# Side-chain replacements in a minibinder against SH3 domain-binding glutamic acid-rich-like protein 3

The target was human SH3 domain-binding glutamic acid-rich-like protein 3.

Target sequence: SGLRVYSTSVTGSREIKSQQSEVTRILDGKRIQYQLVDISQDNALRDEMRALAGNPKATPPQIVNGDQYCGDYELFVEAVEQNTLQEFLKLA

Starting binder sequence: QELSPEGQRIQAEADRLNAIFEAAFRSFRERVREFRRQFAEVEDGEEAERLADEGQPLFNAELSRLLAFQAQINRMYAAAQ

Predicted complex (target, then binder):
């Protein structure tokens, strides 16, 4: 699939670290395959993430499937709570 | 699509369990947010790391149990069909 989680391995934000970890732990725990995209490697990746999110101030984690934006951390965990994660991730 | 009487019973039980899951997951999220707020109050980076190291395994274990519970509920929904 084209499922990707934009993340950063270099951040001073404890909140971003914690949120990224929670997203990946949930995906791993549900055995959902994804690619981790580390935006710290290239400003072009950060710009790509922000363009897909439609938000010039967007920060990781951001979840996309192919060219479709799925959402940020809050929308992701809401989808877990509501038992709608498959729909949220665009996994038909 | 119409469920058999047995499927209806299974779905009703899964619905009850899903409501319990939703509440438990919401409570988990609230406790994680409170824990993160404590991070914001800790100025010393080493102390913040220690706080995370002490709390993170507990939150990870609870999350694993919640995910397993949700997987069980999803199997019940599938069985109701």
């Amino acid at each position: 699939s084209g499922l990707r989680v934009y993340s950063t391995s270099v951040t001073g934000s404890r909140e971003i670290k914690s949120q990224q970890s929670e997203v990946t732990r949930i995906l791993d725990g549900k055995r959902i395959q994804y690619q981790l995209v580390d935006i710290s490697q290239d400003n072009a990746l950060r710009d790509e993430m922000r363009a897909l999110a439609g938000n010039p101030k967007a920060t990781p984690p951001q979840i996309v499937n192919g060219d479709q934006y799925c959402g940020d951390y809050e929308l992701f965990v809401e989808a877990v709570e509501q038992n709608t994660l498959q729909e949220f991730l665009k996994l038909a | 699509q119409e469920l058999s009487p047995e499927g209806q019973r299974i779905q009703a039980e899964a619905d009850r369990l899903n409501a319990i899951f939703e509440a438990a997951f919401r409570s988990f999220r609230e406790r994680v947010r409170e824990f993160r707020r404590q991070f914001a109050e800790v100025e010393d980076g080493e102390e913040a790391e220690r706080l995370a190291d002490e709390g993170q395994p507990l939150f990870n274990a609870e999350l694993s149990r919640l995910l397993a519970f949700q997987a069980q509920i999803n199997r019940m929904y599938a069985a109701a069909q």

All structures and outcomes here were computed rather than measured, and real binding may differ.

1. The first candidate combined E22R and F28Y on binder helix 1 with A52F on helix 2, and its affinity was estimated to be far below that of the starting design, the initial incumbent. Binder Glu22 had rested against target Glu81, Phe28 had grazed target Glu22, and Ala52 had made no stable contact. The candidate could not be placed reliably, so no single replacement could be blamed.

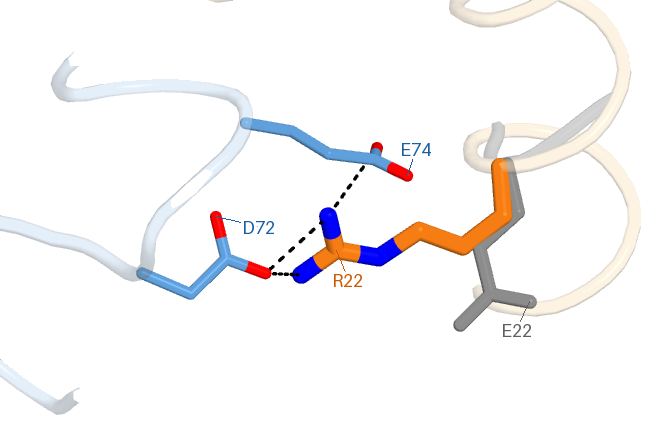
E22R near target Asp72 and Glu74, with the old binder laid onto the new pose, the old side chain gray, the new one orange and target residues blue. Here and below, any dashes link polar atoms that lie close in one sampled model; some don't hold up in repeat predictions, and the text doesn't count them.

2. Under F39D, on helix 1, predicted affinity went up. Binder Phe39 had lain against target Arg14 and made a backbone hydrogen bond to it. Aspartate kept both contacts and added a salt bridge, while binder Arg33 gained one to target Glu74. Giving Arg14 a countercharge probably explained the gain, and this candidate became the incumbent.

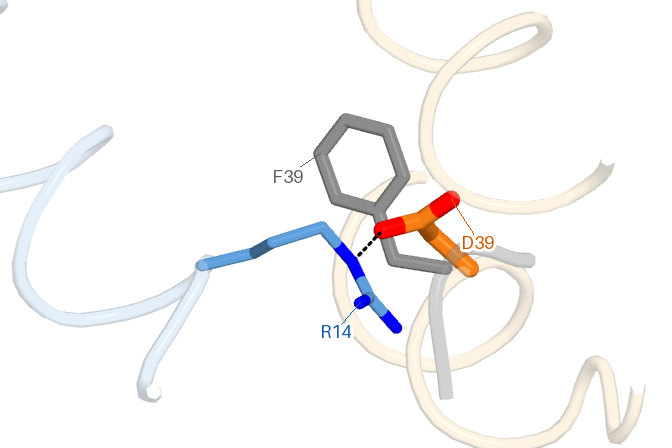
F39D beside target Arg14.

3. With R33K and D39W on helix 1 and Q70L on helix 2, binding was predicted to be far looser than the incumbent's. Binder Arg33 and Asp39 had paired with target Glu74 and Arg14, and Gln70 had hydrogen-bonded to target Lys30, Asn83 and the Val80 backbone. No dependable pose emerged. Lysine kept its charge, but tryptophan and leucine could not reproduce the polar side-chain contacts, making them the likelier causes.

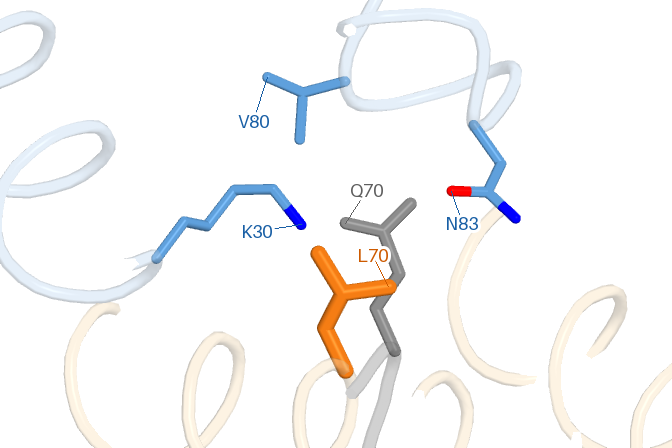
Q70L with target Lys30, Val80 and Asn83.

4. E22K, D39L and L63T together were a large predicted setback. Binder Lys22 only brushed target Glu81 and Gln82, where glutamate had packed and hydrogen-bonded. Leu39 stayed against target Arg14 without the salt bridge, and Thr63, on helix 2, still met target Ile26. Binder Phe21 and Arg26 also lost their packing against target Glu81, so the damage may have had several sources.

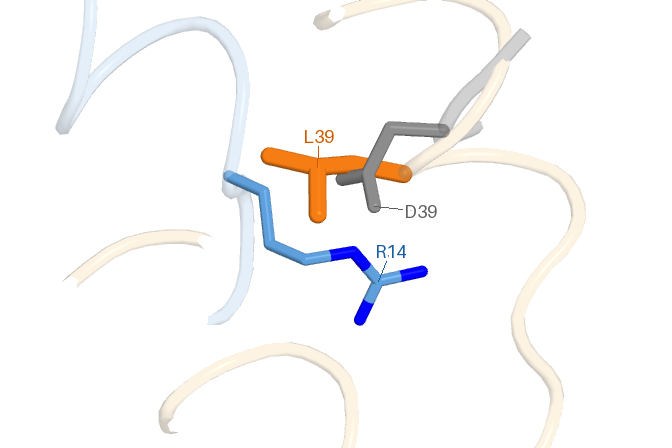
D39L beside target Arg14.

5. The R29H candidate's affinity was estimated to be close to the incumbent's. On helix 1, binder Arg29 had formed salt bridges with target Glu74 and Glu81 and lain against Val77 and Glu78. Histidine kept the Val77 contact and hydrogen-bonded to target Glu22, which may have offset the lost charge pairs. The incumbent stayed.

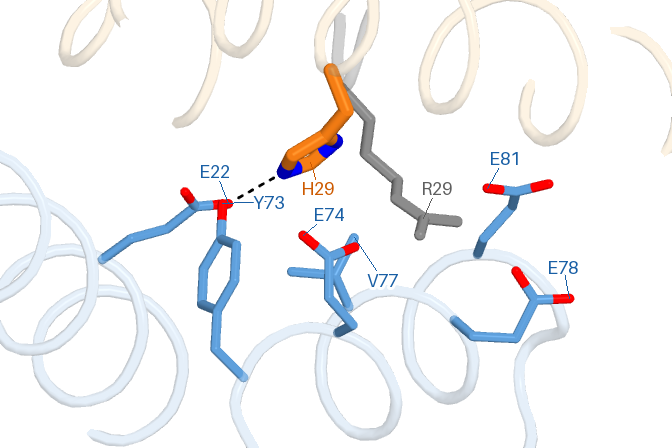
R29H among target Glu22, Tyr73, Glu74, Val77, Glu78 and Glu81.

6. Under R26H, a turn earlier on helix 1, predicted affinity fell steeply. Binder Arg26 had packed against target Glu81 and formed a salt bridge with it. Histidine, shorter and mostly neutral, scarcely reached that glutamate and, unlike His29, found no other partner. The position seemed to need length and positive charge.

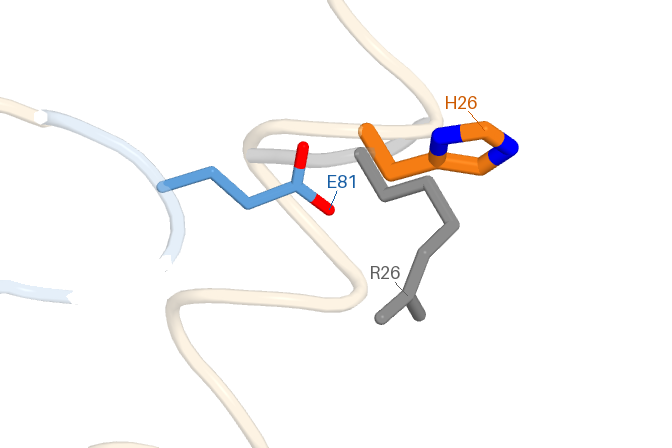
R26H beside target Glu81.

7. The binder carrying R29F was predicted to be much looser than the incumbent. The ring lay against target Tyr73 and Val77, but the salt bridges to Glu74 and Glu81 were gone. Since histidine had been tolerated, the likely problem was a side chain unable to hydrogen-bond in such acidic surroundings.

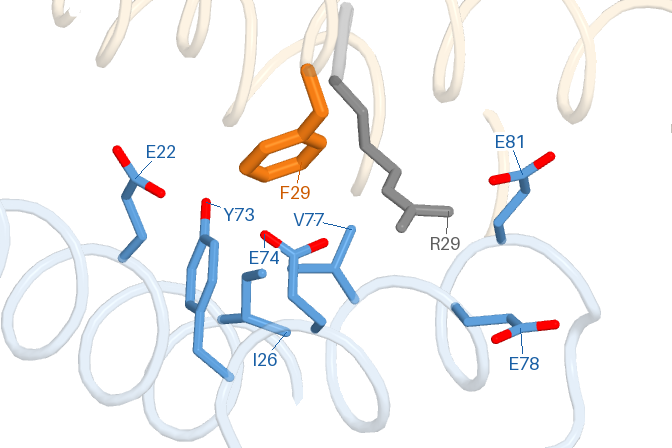
R29F among target Glu22, Ile26, Tyr73, Glu74, Val77, Glu78 and Glu81.

8. F28L, L67M and Q70N amounted to a severe predicted setback. Binder Phe28 had been peripheral, Leu67 on helix 2 had covered target Ile26, and Gln70 had bonded to target Lys30, Val80 and Asn83. Asparagine may have been too short for those hydrogen bonds, but the pose was uncertain and the replacements could not be separated.

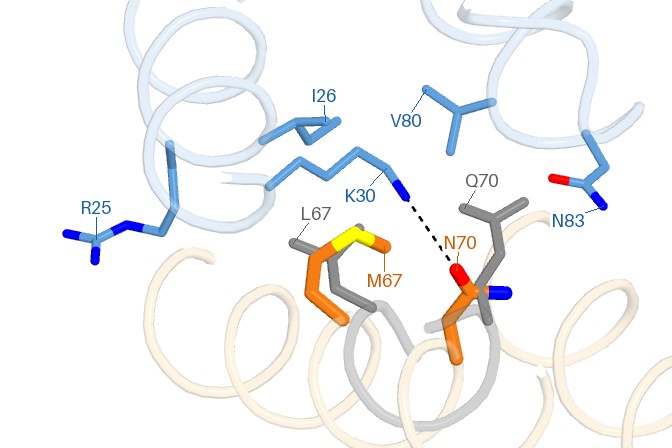
L67M and Q70N with target Arg25, Ile26, Lys30, Val80 and Asn83.

9. The R26N candidate's affinity was estimated to be far lower than the incumbent's. A short, neutral amide could not replace the salt bridge from binder Arg26 to target Glu81, and no convincing complex was obtained. Together with R26H, this suggested that the arginine was an anchor.

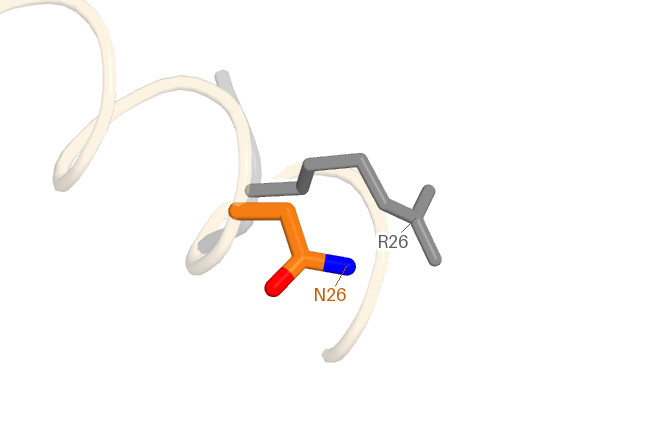
R26N with the old binder laid onto the new pose and no target residue near enough to draw.

10. Under F21H, E22Y and R36H, all on helix 1, predicted affinity dropped sharply. Binder Phe21 had covered target Val80 and Glu81, and binder Glu22 had met Glu81 and Gln82. Arg36 had hydrogen-bonded to target Ser18 and Tyr73 and paired with target Glu22. Separate patches were thus disturbed at once, and without a trustworthy pose it was unclear which mattered.

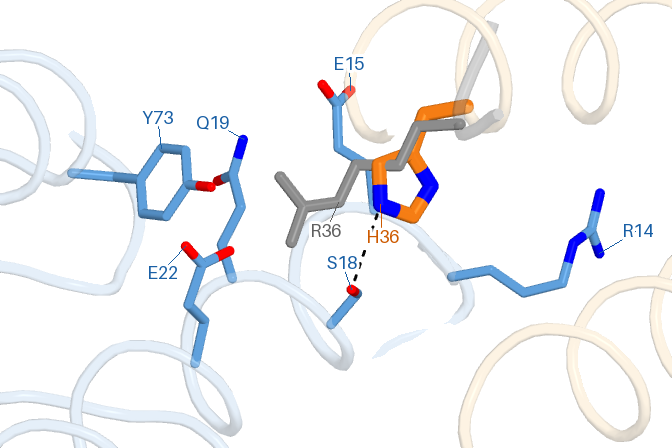
R36H among target Arg14, Glu15, Ser18, Gln19, Glu22 and Tyr73.

11. With E22D, L63E and Y77T, the binder was expected to hold far more loosely. Binder Glu22 had contacted target Glu81 and Gln82, Leu63 had sat on target Ile26, and Tyr77, late in helix 2, had skimmed target Asn83. Putting a carboxylate against hydrophobic Ile26 was a plausible cost, though it was not tested alone and the candidate had no well-defined placement.

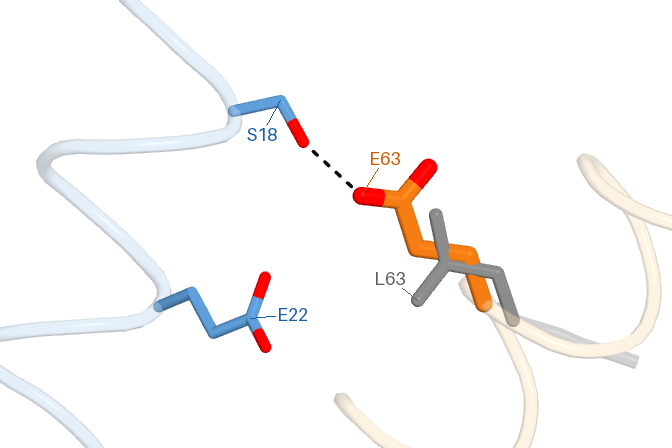
L63E near target Ser18 and Glu22, with the old binder laid onto the new pose.

12. D39Y was predicted to be a major setback. Like the original phenylalanine, binder Tyr39 packed against target Arg14 and kept the backbone hydrogen bond, but offered no charge. The salt bridge from binder Arg33 to target Glu74 also disappeared. New contacts from binder Val42 and Leu67 did not compensate, again suggesting that Arg14 needed an acidic partner.

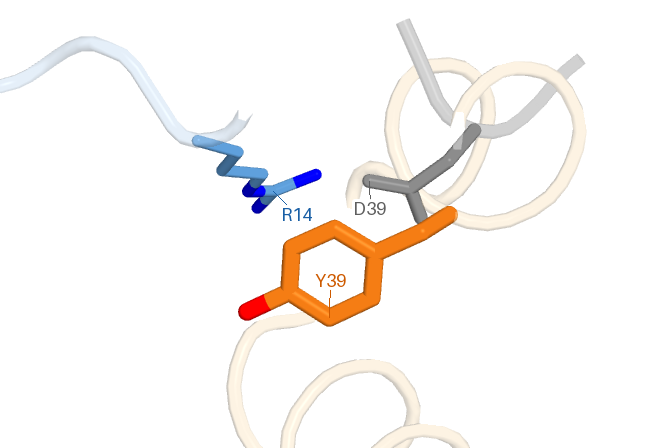
D39Y beside target Arg14.

13. For G45D, E49D and S64D, all on helix 2, affinity was estimated to be higher than the incumbent's. None of the old residues had done more than graze the target. Now binder Asp49 formed a salt bridge with target Arg14 and Asp64 with target Arg25, while Asp45 just reached Arg14. Matching these basic residues apparently outweighed losing the hydrogen bond from binder Asn60 to Arg25. The replacements shared the credit, and all were carried forward.

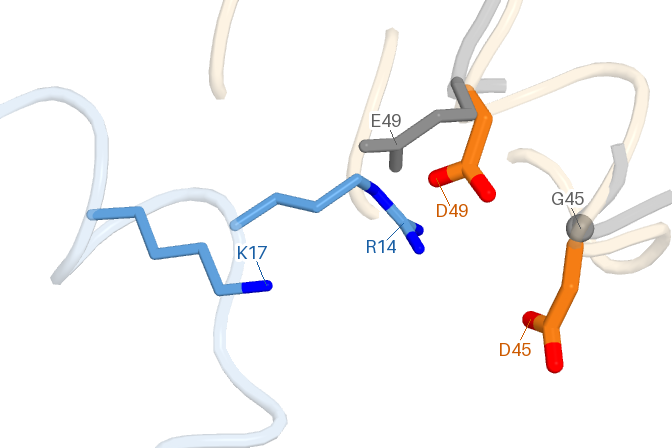
E49D and G45D with target Arg14 and Lys17.

14. Under E22R, D39Q and N60W, predicted affinity held steady. Binder Arg22 kept its contacts with target Glu81 and Gln82 while removing a close approach of like charges. Trp60 spread over target Ser21, Glu22 and Arg25, where asparagine had met only Arg25. Gln39 gave up its salt bridge to target Arg14, perhaps affordable with Asp49 in place. Gains and losses may have cancelled, and the incumbent stayed.

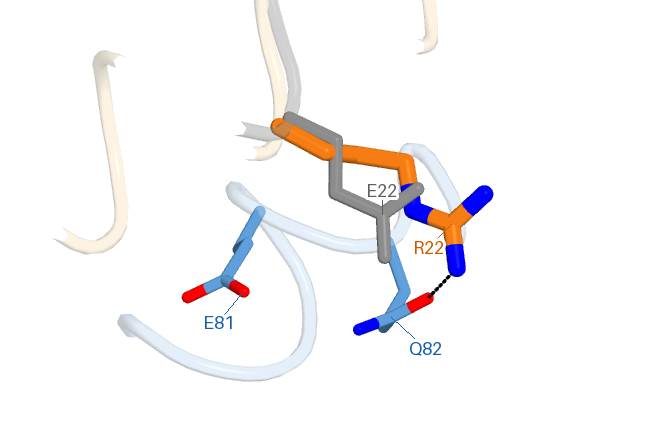
E22R with target Glu81 and Gln82.

15. The binder with R36H, D39L and A52F was predicted to be slightly tighter than the incumbent. His36 gave up much of arginine's polar network but kept a hydrogen bond to target Ser18 and leaned on Glu15. Leu39 hardly touched target Arg14, while Phe52 packed against Arg14 and Ser18, which alanine had not engaged. Binder Asp45 gained a backbone hydrogen bond to Arg14, and Gln56 bonded to Ser18. Each replacement had appeared in a much poorer candidate, so context seemed to matter, with helix 2 probably now satisfying Arg14. All were kept.

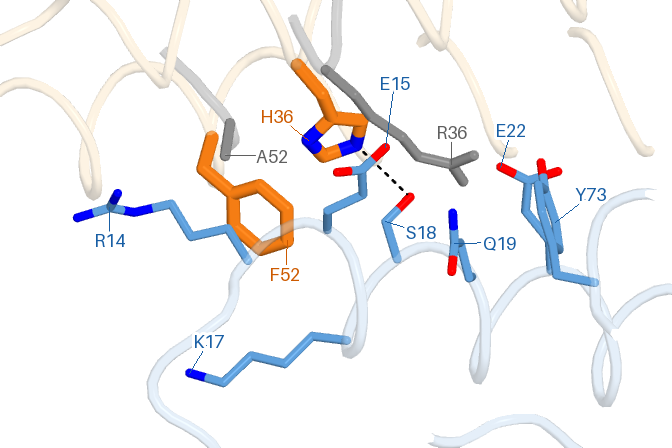
R36H and A52F among target Arg14, Glu15, Lys17, Ser18, Gln19, Glu22 and Tyr73.

16. A19R was predicted to be a wash. Neither alanine nor arginine at this helix 1 position made a lasting contact with the target, so the added charge had no evident partner. It was not kept.

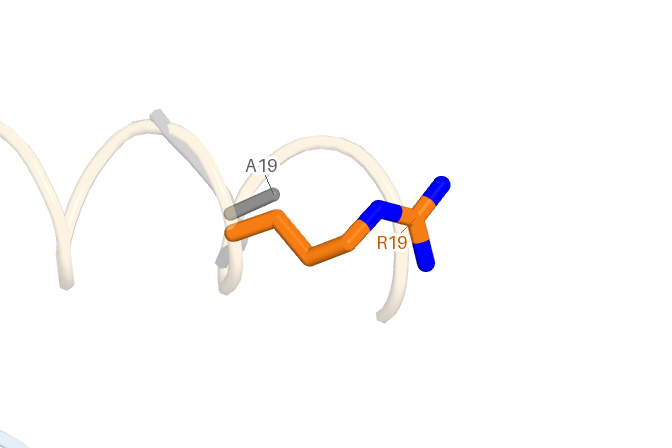
A19R, with no target residue near enough to draw.

17. The N60Q candidate's affinity was estimated to be about the same as the incumbent's. Binder Gln60 kept the packing against target Arg25, and its longer side chain reached a hydrogen bond with target Ser21. That bond may have done little more than replace one to water, and Asn60 stayed.

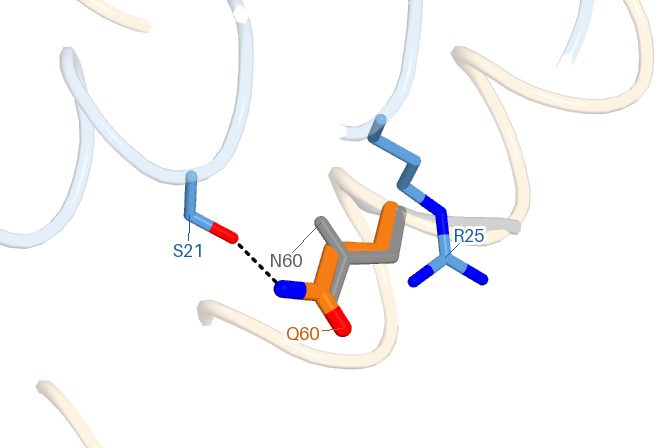
N60Q with target Ser21 and Arg25.

The best design overall was candidate 15, predicted to bind far better than the start and with a confidently modelled interface. It carried R36H, F39L (by way of Asp39), G45D, E49D, A52F and S64D.

Final binder sequence: QELSPEGQRIQAEADRLNAIFEAAFRSFRERVREFHRQLAEVEDDEEADRLFDEGQPLFNAELDRLLAFQAQINRMYAAAQ

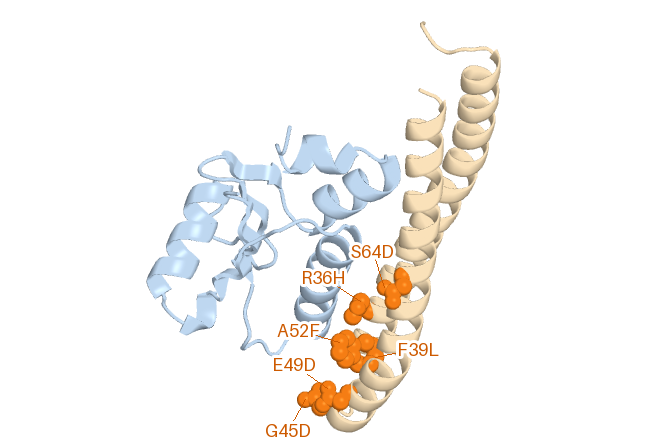
The final complex, with the target pale blue, the binder pale orange and side chains that differ from the start as orange spheres.

On binder helix 1, the predictions favored positive charge facing the target's acidic helix: Arg26 against Glu81, Arg29 among Glu74, Glu78 and Glu81, and Arg33 against Glu74. Binder Phe21 and Phe25 supplied aromatic packing alongside, though neither was tested alone. Histidine was tolerated at position 29 and, in combination, at 36.

On helix 2, they favored acids facing the target's arginines, with Asp45 and Asp49 at Arg14 and Asp64 at Arg25, supported by Phe52 over target Arg14 and Ser18. The best design also retained hydrophobic Leu63 and Leu67 on target Ile26, and the amides Gln70 and Asn74 bonded to target Asn83. Positions 63, 67 and 70 were changed only in combinations, all of which fared poorly.

The predictions argued against short, neutral residues at binder position 26, a nonpolar ring at 29, and removing the acid at 39 unless other acids were placed to pair with target Arg14.